Scientist: Which surface of the target, a bacterial arsenate reductase, does this nanobody cover? Here are the sequences.

Target: MNVTLWHNPGCGSSKNALDYLRDKGIEPTIYLYLKEKPDAAVLTQILTQLKAKPSDILRPKEKLGEDLGLYAEGVPEETILAAMAANAKLIQRPVAITDKGAVIARPKTKIDEIL

Starting nanobody: QVQLQESGGGLVQPGGSLRLSCAASGFTDNDYTSNWVRQAPEKGLEWVSAIDDYSGRTYYKDSVKGRFTVSRDNAKNTLYLQMNSLKPEDAAQYYCAKVEESDDGYDFYRGQGTQVTVSS

Predicted starting complex, target first:
Amino acid sequence: MNVTLWHNPGCGSSKNALDYLRDKGIEPTIYLYLKEKPDAAVLTQILTQLKAKPSDILRPKEKLGEDLGLYAEGVPEETILAAMAANAKLIQRPVAITDKGAVIARPKTKIDEIL
Amino acid sequence: QVQLQESGGGLVQPGGSLRLSCAASGFTDNDYTSNWVRQAPEKGLEWVSAIDDYSGRTYYKDSVKGRFTVSRDNAKNTLYLQMNSLKPEDAAQYYCAKVEESDDGYDFYRGQGTQVTVSS
């Protein structure tokens, strides 16, 4: 079973998802997206797998998103995409990915949908 | 002590050009993402553009692509925004901001802004 996890070690939900996979005997491939800084092409690919638009994976109500004006009414989805590519902290985590698709693992049991 | 100071704003006719500068002092490395954001009167903040201080990769909102160019001069610790083909909707207070992301947070620094006015 090949699972990729977009992981932030400093995030409780991200750690919970990692532990959940390990409890099932699955060792995921860890993608440290804050260090890797996925570009717009990588984000577009993950959005296709998530069946989501950029605003669906923008972290809600974060100070950085507020400081960059990303929660205002009418912000185009392509602007949100470019901003997330520029500022990886804006990207919602964790993301779990398999050959069956992708989910935001909030809650961690959403991973079951793609196992 | 880190500081950011924007300059280069002014009054310009539609179709005109301005070059904004953001002088950075006290920053000792290139681990930041430099952003331009703007705010028009009675409107919220609007993200415009960014450049990765290390890689030089640039990012733009669609409505400014082809008209605006973000750049850096590493030797001068200065961020630039070249704005061409200015439109009335580009009139705003423009801010530069530096963001350094970490595993558990981020550092955010912003200047006081410079005013861009576009009038016929």

Colleague: It covers a largely helical patch. The binder's framework lies over target L68, A82 and A83, CDR1 meets target A86 and N87, CDR2 reaches target K37 and D39, and CDR3 rests against target L64, D67 and K89. Numbering runs sequentially along each chain, without an antibody scheme. Every structure here, and every gain or loss in binding, is computed rather than measured.

Scientist: Binder F108, in CDR3, rests against target L64 and D67. Suppose someone swapped in F108T. Would that be an upgrade for binding?

Colleague: Yes, a predicted upgrade, and it becomes the running best. Threonine keeps only the contact with target D67, and binder E101 loses its hydrogen bonds to the backbone of target A88 and K89. Those losses don't explain a gain, though a small polar side chain may suit the neighbouring carboxylate.

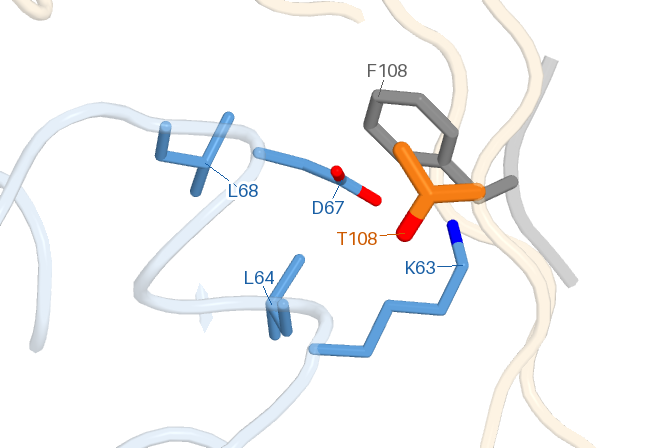
F108T beside target L64 and D67, with the old side chain gray, the new one orange and target residues blue. These views use one predicted model apiece and draw its polar contacts as dashes; some don't hold up in repeat predictions, and the text doesn't count them.

Scientist: Binder T33, in CDR1, touches target A86 and hydrogen-bonds to its backbone. Does T33L gain or lose affinity compared with the running best?

Colleague: It is predicted to lose a great deal, and no reliable binding pose emerges. Leucine lacks threonine's hydroxyl and needs more room, which probably matters so close to the target backbone.

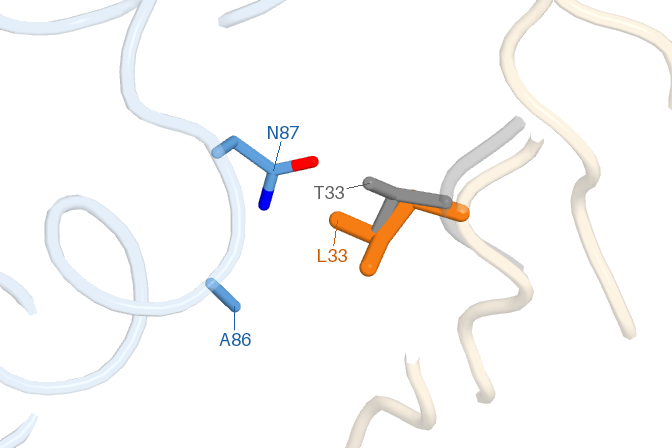
T33L beside target A86 and N87.

Scientist: In the binder's CDR2, D52 forms a salt bridge with target K37 and Y59 lies against target A85 and A86. In CDR3, the G105 backbone hydrogen-bonds to target K89. Is D52E+Y59F+G105P tolerated without loss of affinity?

Colleague: No, predicted affinity falls sharply, and the binder's placement becomes uncertain. Proline could restrict the loop and glutamate's extra length could upset the salt bridge, but this step doesn't separate the substitutions.

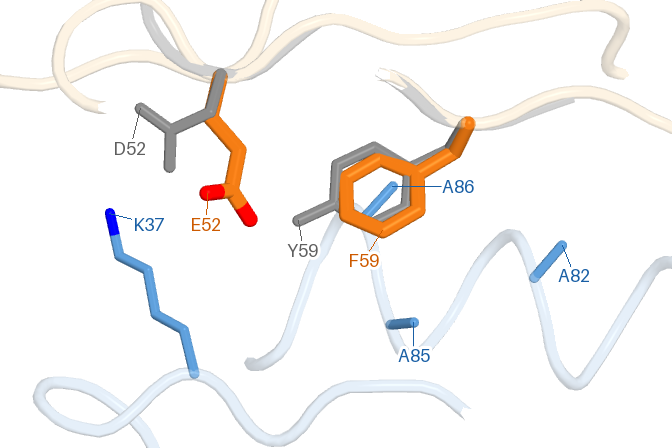
Y59F and D52E near target K37, A85 and A86, with the variant laid onto the earlier design's pose.

Scientist: Back at binder T33, with its hydrogen bond to target A86, could T33Y weaken the interaction?

Colleague: Yes, it is expected to weaken it greatly, leaving no trustworthy pose. Tyrosine has a hydroxyl, but at the far end of a large ring. Together with leucine, it suggests that this position needs a short side chain that can bond at close range.

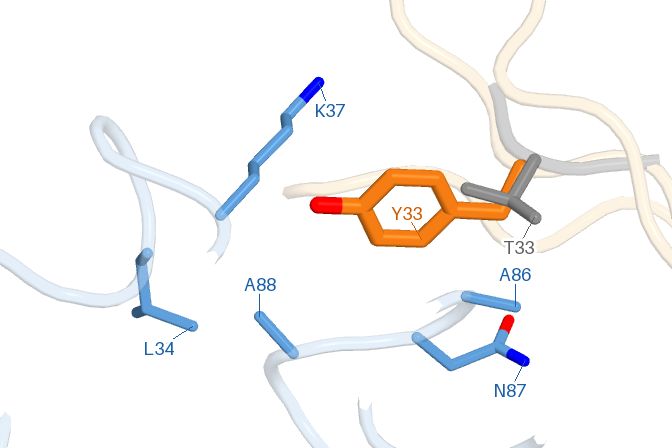
T33Y among target K37, A86 and N87.

Scientist: Binder N35, in CDR1, touches target L68 and hydrogen-bonds to target N87. In CDR3, Y106 meets target L64 and K89, and T108 meets target D67. Does N35V+Y106V+T108E improve recognition of the target?

Colleague: No, modelled recognition is far worse, with no dependable arrangement of the complex. The valines remove a hydrogen-bonding amide and an aromatic surface, while glutamate would bring negative charge near target D67. Any of these might contribute.

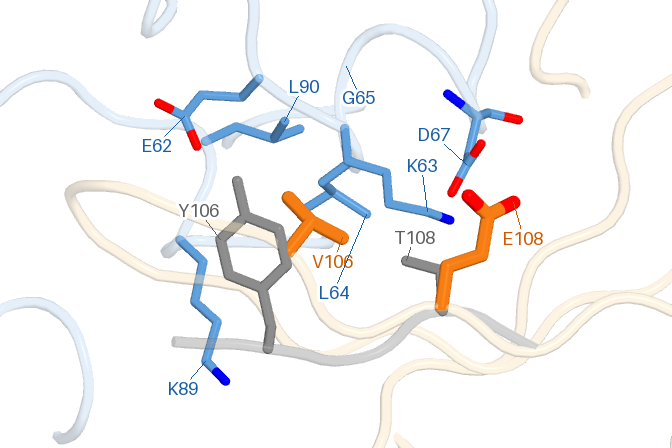
Y106V and T108E near target L64, D67 and K89, with the variant laid onto the earlier design's pose.

Scientist: Binder D52 pairs with target K37. Would you expect D52W to destabilise the complex?

Colleague: Yes, the complex is predicted to be less stable. Tryptophan still lies against that lysine, but the salt bridge is gone. Its larger surface apparently doesn't make up for the lost charge pairing.

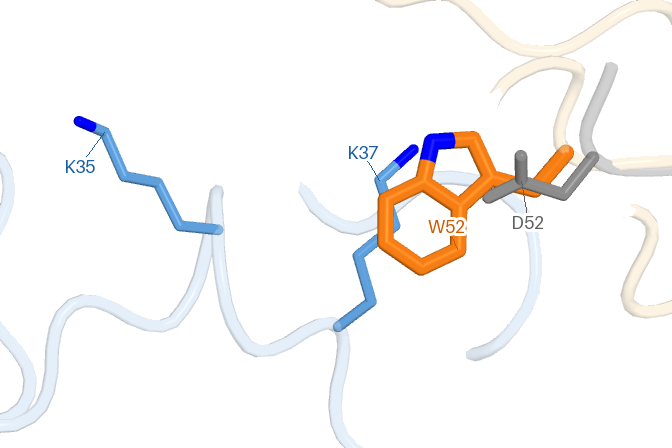
D52W beside target K35 and K37.

Scientist: Binder Y59 covers target A85 and A86. In CDR3, S102 grazes target K89, and the G105 backbone bonds to that same lysine. Would swapping in Y59R+S102E+G105R be an upgrade?

Colleague: No, a large predicted downgrade, without a convincing pose. Arginine may cover the alanines less well than a flat ring, and another arginine near target K89 could be repelled. The individual effects remain unresolved.

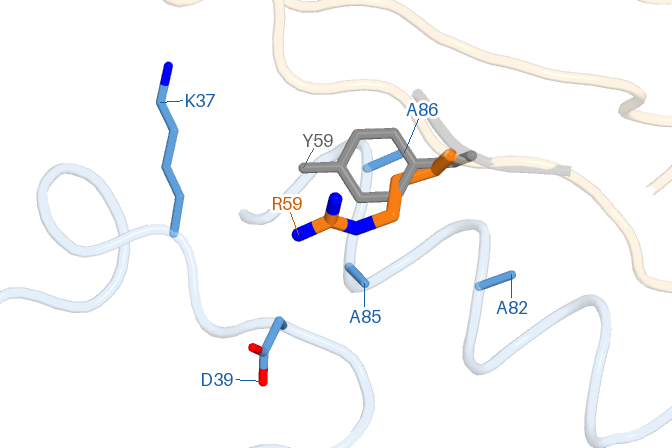
Y59R near target A82, A85 and A86.

Scientist: Binder D103, in CDR3, has no consistent target contact. Explain whether D103Y gains or loses affinity against the running best, which still carries only F108T.

Colleague: It gains predicted affinity and is carried forward. The tyrosine settles against target L34, so the likely benefit is a nonpolar contact from a position that previously had no steady partner.

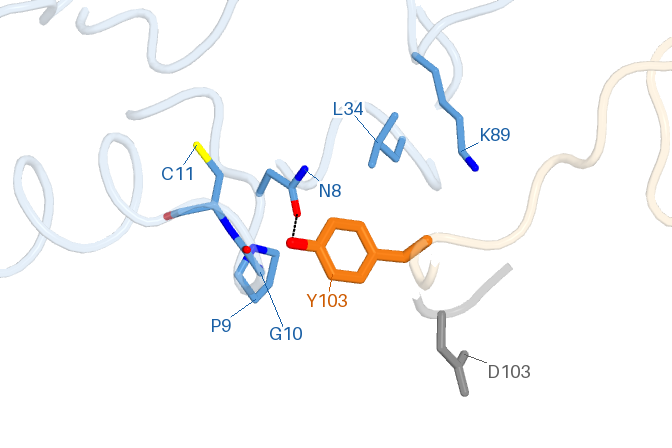
D103Y near target P9, L34 and K89, with the old binder laid onto the new pose.

Scientist: Binder T108 sits against target D67. Is T108L tolerated without loss of affinity?

Colleague: No, computed affinity drops. Leucine still touches target D67, and binder T33, W47 and E101 pick up contacts with target A86, T79 and N87, respectively. However, the binder's G105 backbone loses its hydrogen bond to target K89. The bigger side chain may shift CDR3 unfavourably.

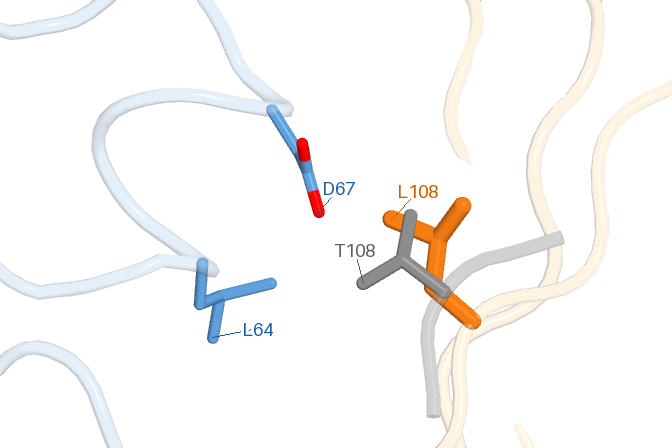
T108L beside target L64 and D67.

Scientist: Binder S55 in CDR2 and D107 in CDR3 have no steady target partners, while T108 touches target D67. Could S55T+D107T+T108F weaken the interaction?

Colleague: Yes, the prediction is weaker binding. Neither new threonine finds a lasting contact, and phenylalanine touches target D67. Binder E101 regains its bonds to the backbone of target A88 and K89, so the contacts don't explain the loss. Reversing the favourable F108T is a plausible contributor.

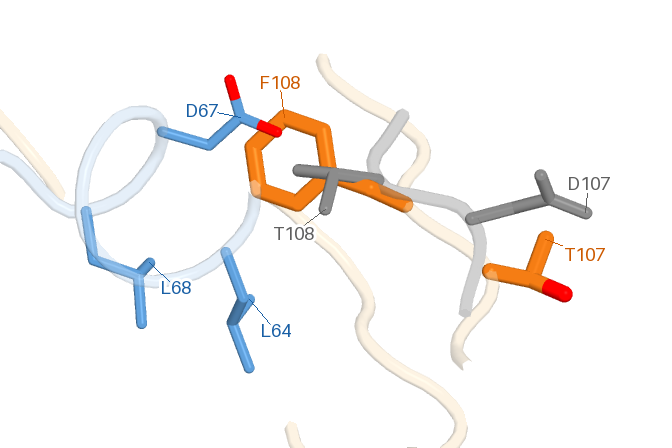
T108F and D107T near target L64, D67 and L68.

Scientist: Binder R57, in CDR2, forms a salt bridge with target D39. The binder's S102 backbone bonds to target K89, and its T108 meets target D67. Does R57Y+S102D+T108V confer better recognition?

Colleague: No, predicted recognition worsens. Tyrosine loses the salt bridge and finds no steady replacement, aspartate keeps the backbone bond, and valine only brushes target L64 and D67. Losing either the charge pair or threonine's hydroxyl could be responsible.

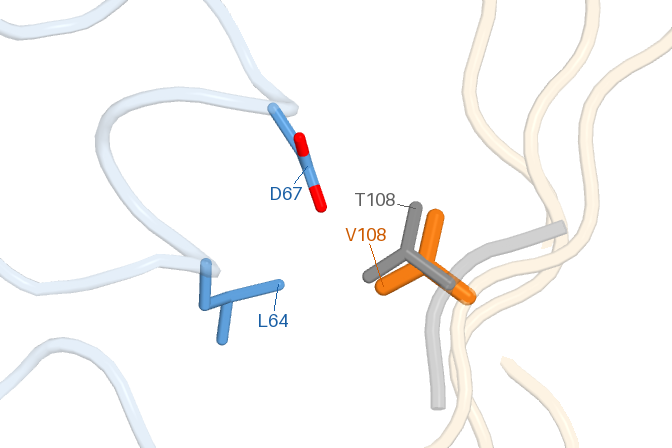
T108V beside target L64 and D67.

Scientist: In the running best, binder E101 in CDR3 forms a salt bridge with target K37. Would you expect E101R to destabilise the complex?

Colleague: No, the complex is predicted to be stabilised, and E101R joins F108T and D103Y in the running best. Arginine sits near target K37, replacing an attractive pair with like charges. The contacts don't account for this improvement.

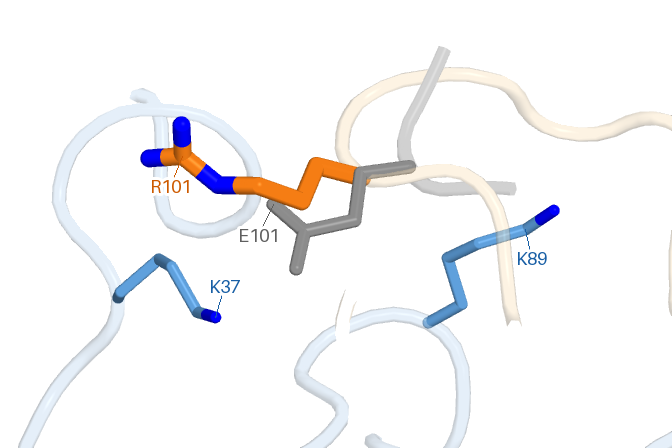
E101R near target K37 and K89.

Scientist: Binder T108 now only skims target L64 and D67. Suppose someone made T108F alone. Would that be an upgrade?

Colleague: No, a large computed downgrade. The ring lies against target D67. This step isolates the substitution and agrees with the leucine result: bulky hydrophobic groups seem less suitable than threonine beside that aspartate.

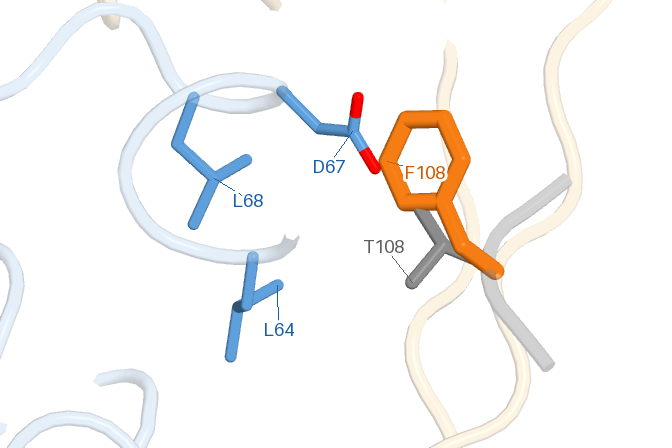
T108F beside target L64, D67 and L68.

Scientist: In the binder's CDR3, E100 lightly touches target K89, R101 lies near target K37, and D104 has no regular partner. Does E100K+R101E+D104Y gain or lose affinity?

Colleague: It is predicted to gain, and becomes the running best. Binder K100 has no steady contact, while Y104 rests on target G10. The restored E101 lies against target N87 and K89 and hydrogen-bonds to the backbone of target A88 and K89. Elsewhere, the binder's Y103 backbone gains a hydrogen bond to target N8, and its Y106 gains one to target E62. The loop may be better seated overall, though no single substitution can take the credit.

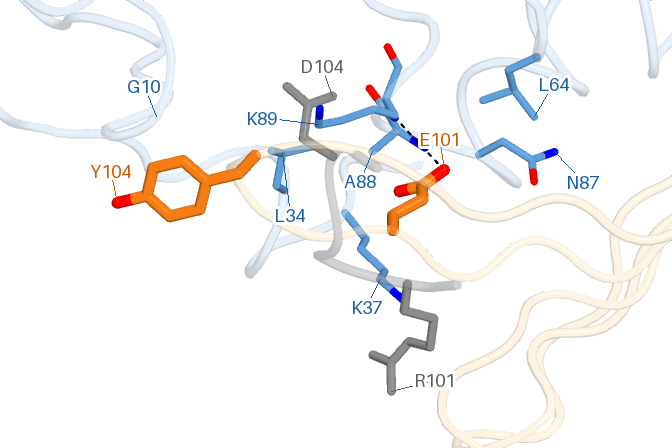
R101E and D104Y among target G10, K37, N87, A88 and K89.

Scientist: Binder N35 touches target L68 and bonds to target N87, and binder G105 grazes target K89. Binder Y106 lies against target L64 and K89, bonding to target E62 and the K63 backbone. Is N35A+G105A+Y106H tolerated?

Colleague: No, much of the predicted affinity is lost. Binder A35 scarcely reaches target L68, and H106 only brushes target K89. The binder's A105 backbone bonds to that lysine, but its E101 loses hold of it, and its Y103 loses the bond to target N8. The smaller side chains at 35 and 106 probably undermine a shared network of contacts.

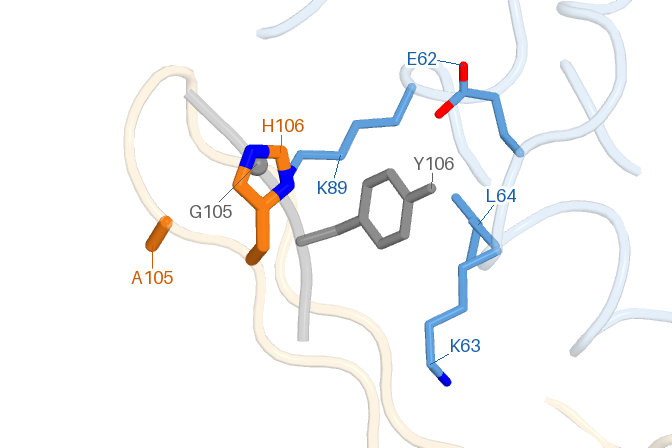
Y106H and G105A near target E62, K63, L64 and K89.

Scientist: In the running best, binder N35 still meets target L68 and N87, R57 just reaches target K37, and Y106 spans target E62, K63, L64 and K89. Could N35D+R57N+Y106G weaken the interaction?

Colleague: Yes, it is expected to weaken it severely, and the binder cannot be placed with confidence. Glycine removes the whole tyrosine side chain, while aspartate would put a charge beside target L68. Both are plausible causes, but neither is isolated.

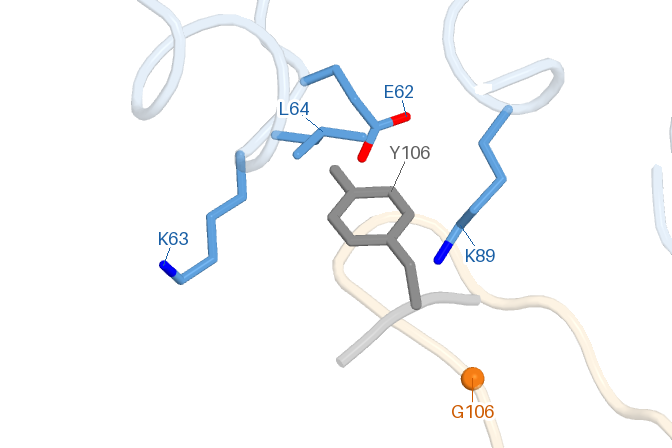
Y106G near target E62, K63, L64 and K89.

Scientist: Which design ranks best overall?

Colleague: The one carrying E100K+D103Y+D104Y+F108T, with position 101 back at glutamate. Its predicted binding is far better than the start's, and its interface is modelled with confidence.

Final nanobody: QVQLQESGGGLVQPGGSLRLSCAASGFTDNDYTSNWVRQAPEKGLEWVSAIDDYSGRTYYKDSVKGRFTVSRDNAKNTLYLQMNSLKPEDAAQYYCAKVKESYYGYDTYRGQGTQVTVSS

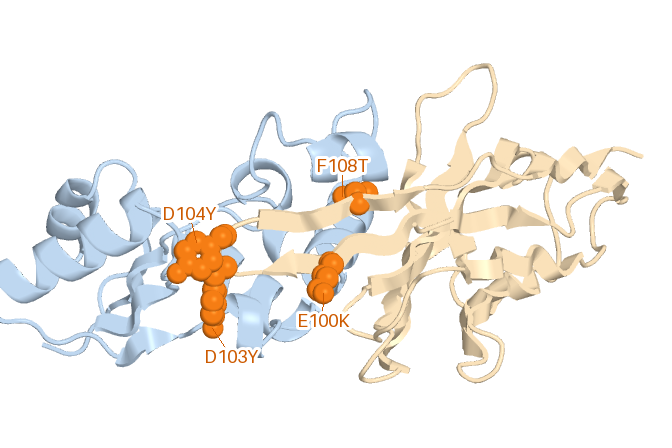
The whole final complex, with the target pale blue, the binder pale orange and side chains that differ from the start as orange spheres.

Scientist: What does this target want from a binder?

Colleague: The modelled interface rests on binder V37, L45 and W47, a hydrophobic surface around target D67 and L68, although those positions are never varied. Nearby, the predictions favor a short hydrogen-bonding residue at binder 33 for target A86, aspartate at 52 for target K37, and small, polar threonine at 108 beside target D67.

They also favor tyrosine at binder 103, against target P9 and L34. Binder N35, Y59, Y104 and Y106 look worth keeping for their hydrogen bonds or aromatic contacts, though that evidence comes from combined substitutions. The preferred charge at binder 101 is unsettled and may depend on its neighbours.

The predictions argue against bulk at binder 33 or 108, against trading the salt bridge at 52 for a large ring, and against combinations that replace N35 while shrinking Y106.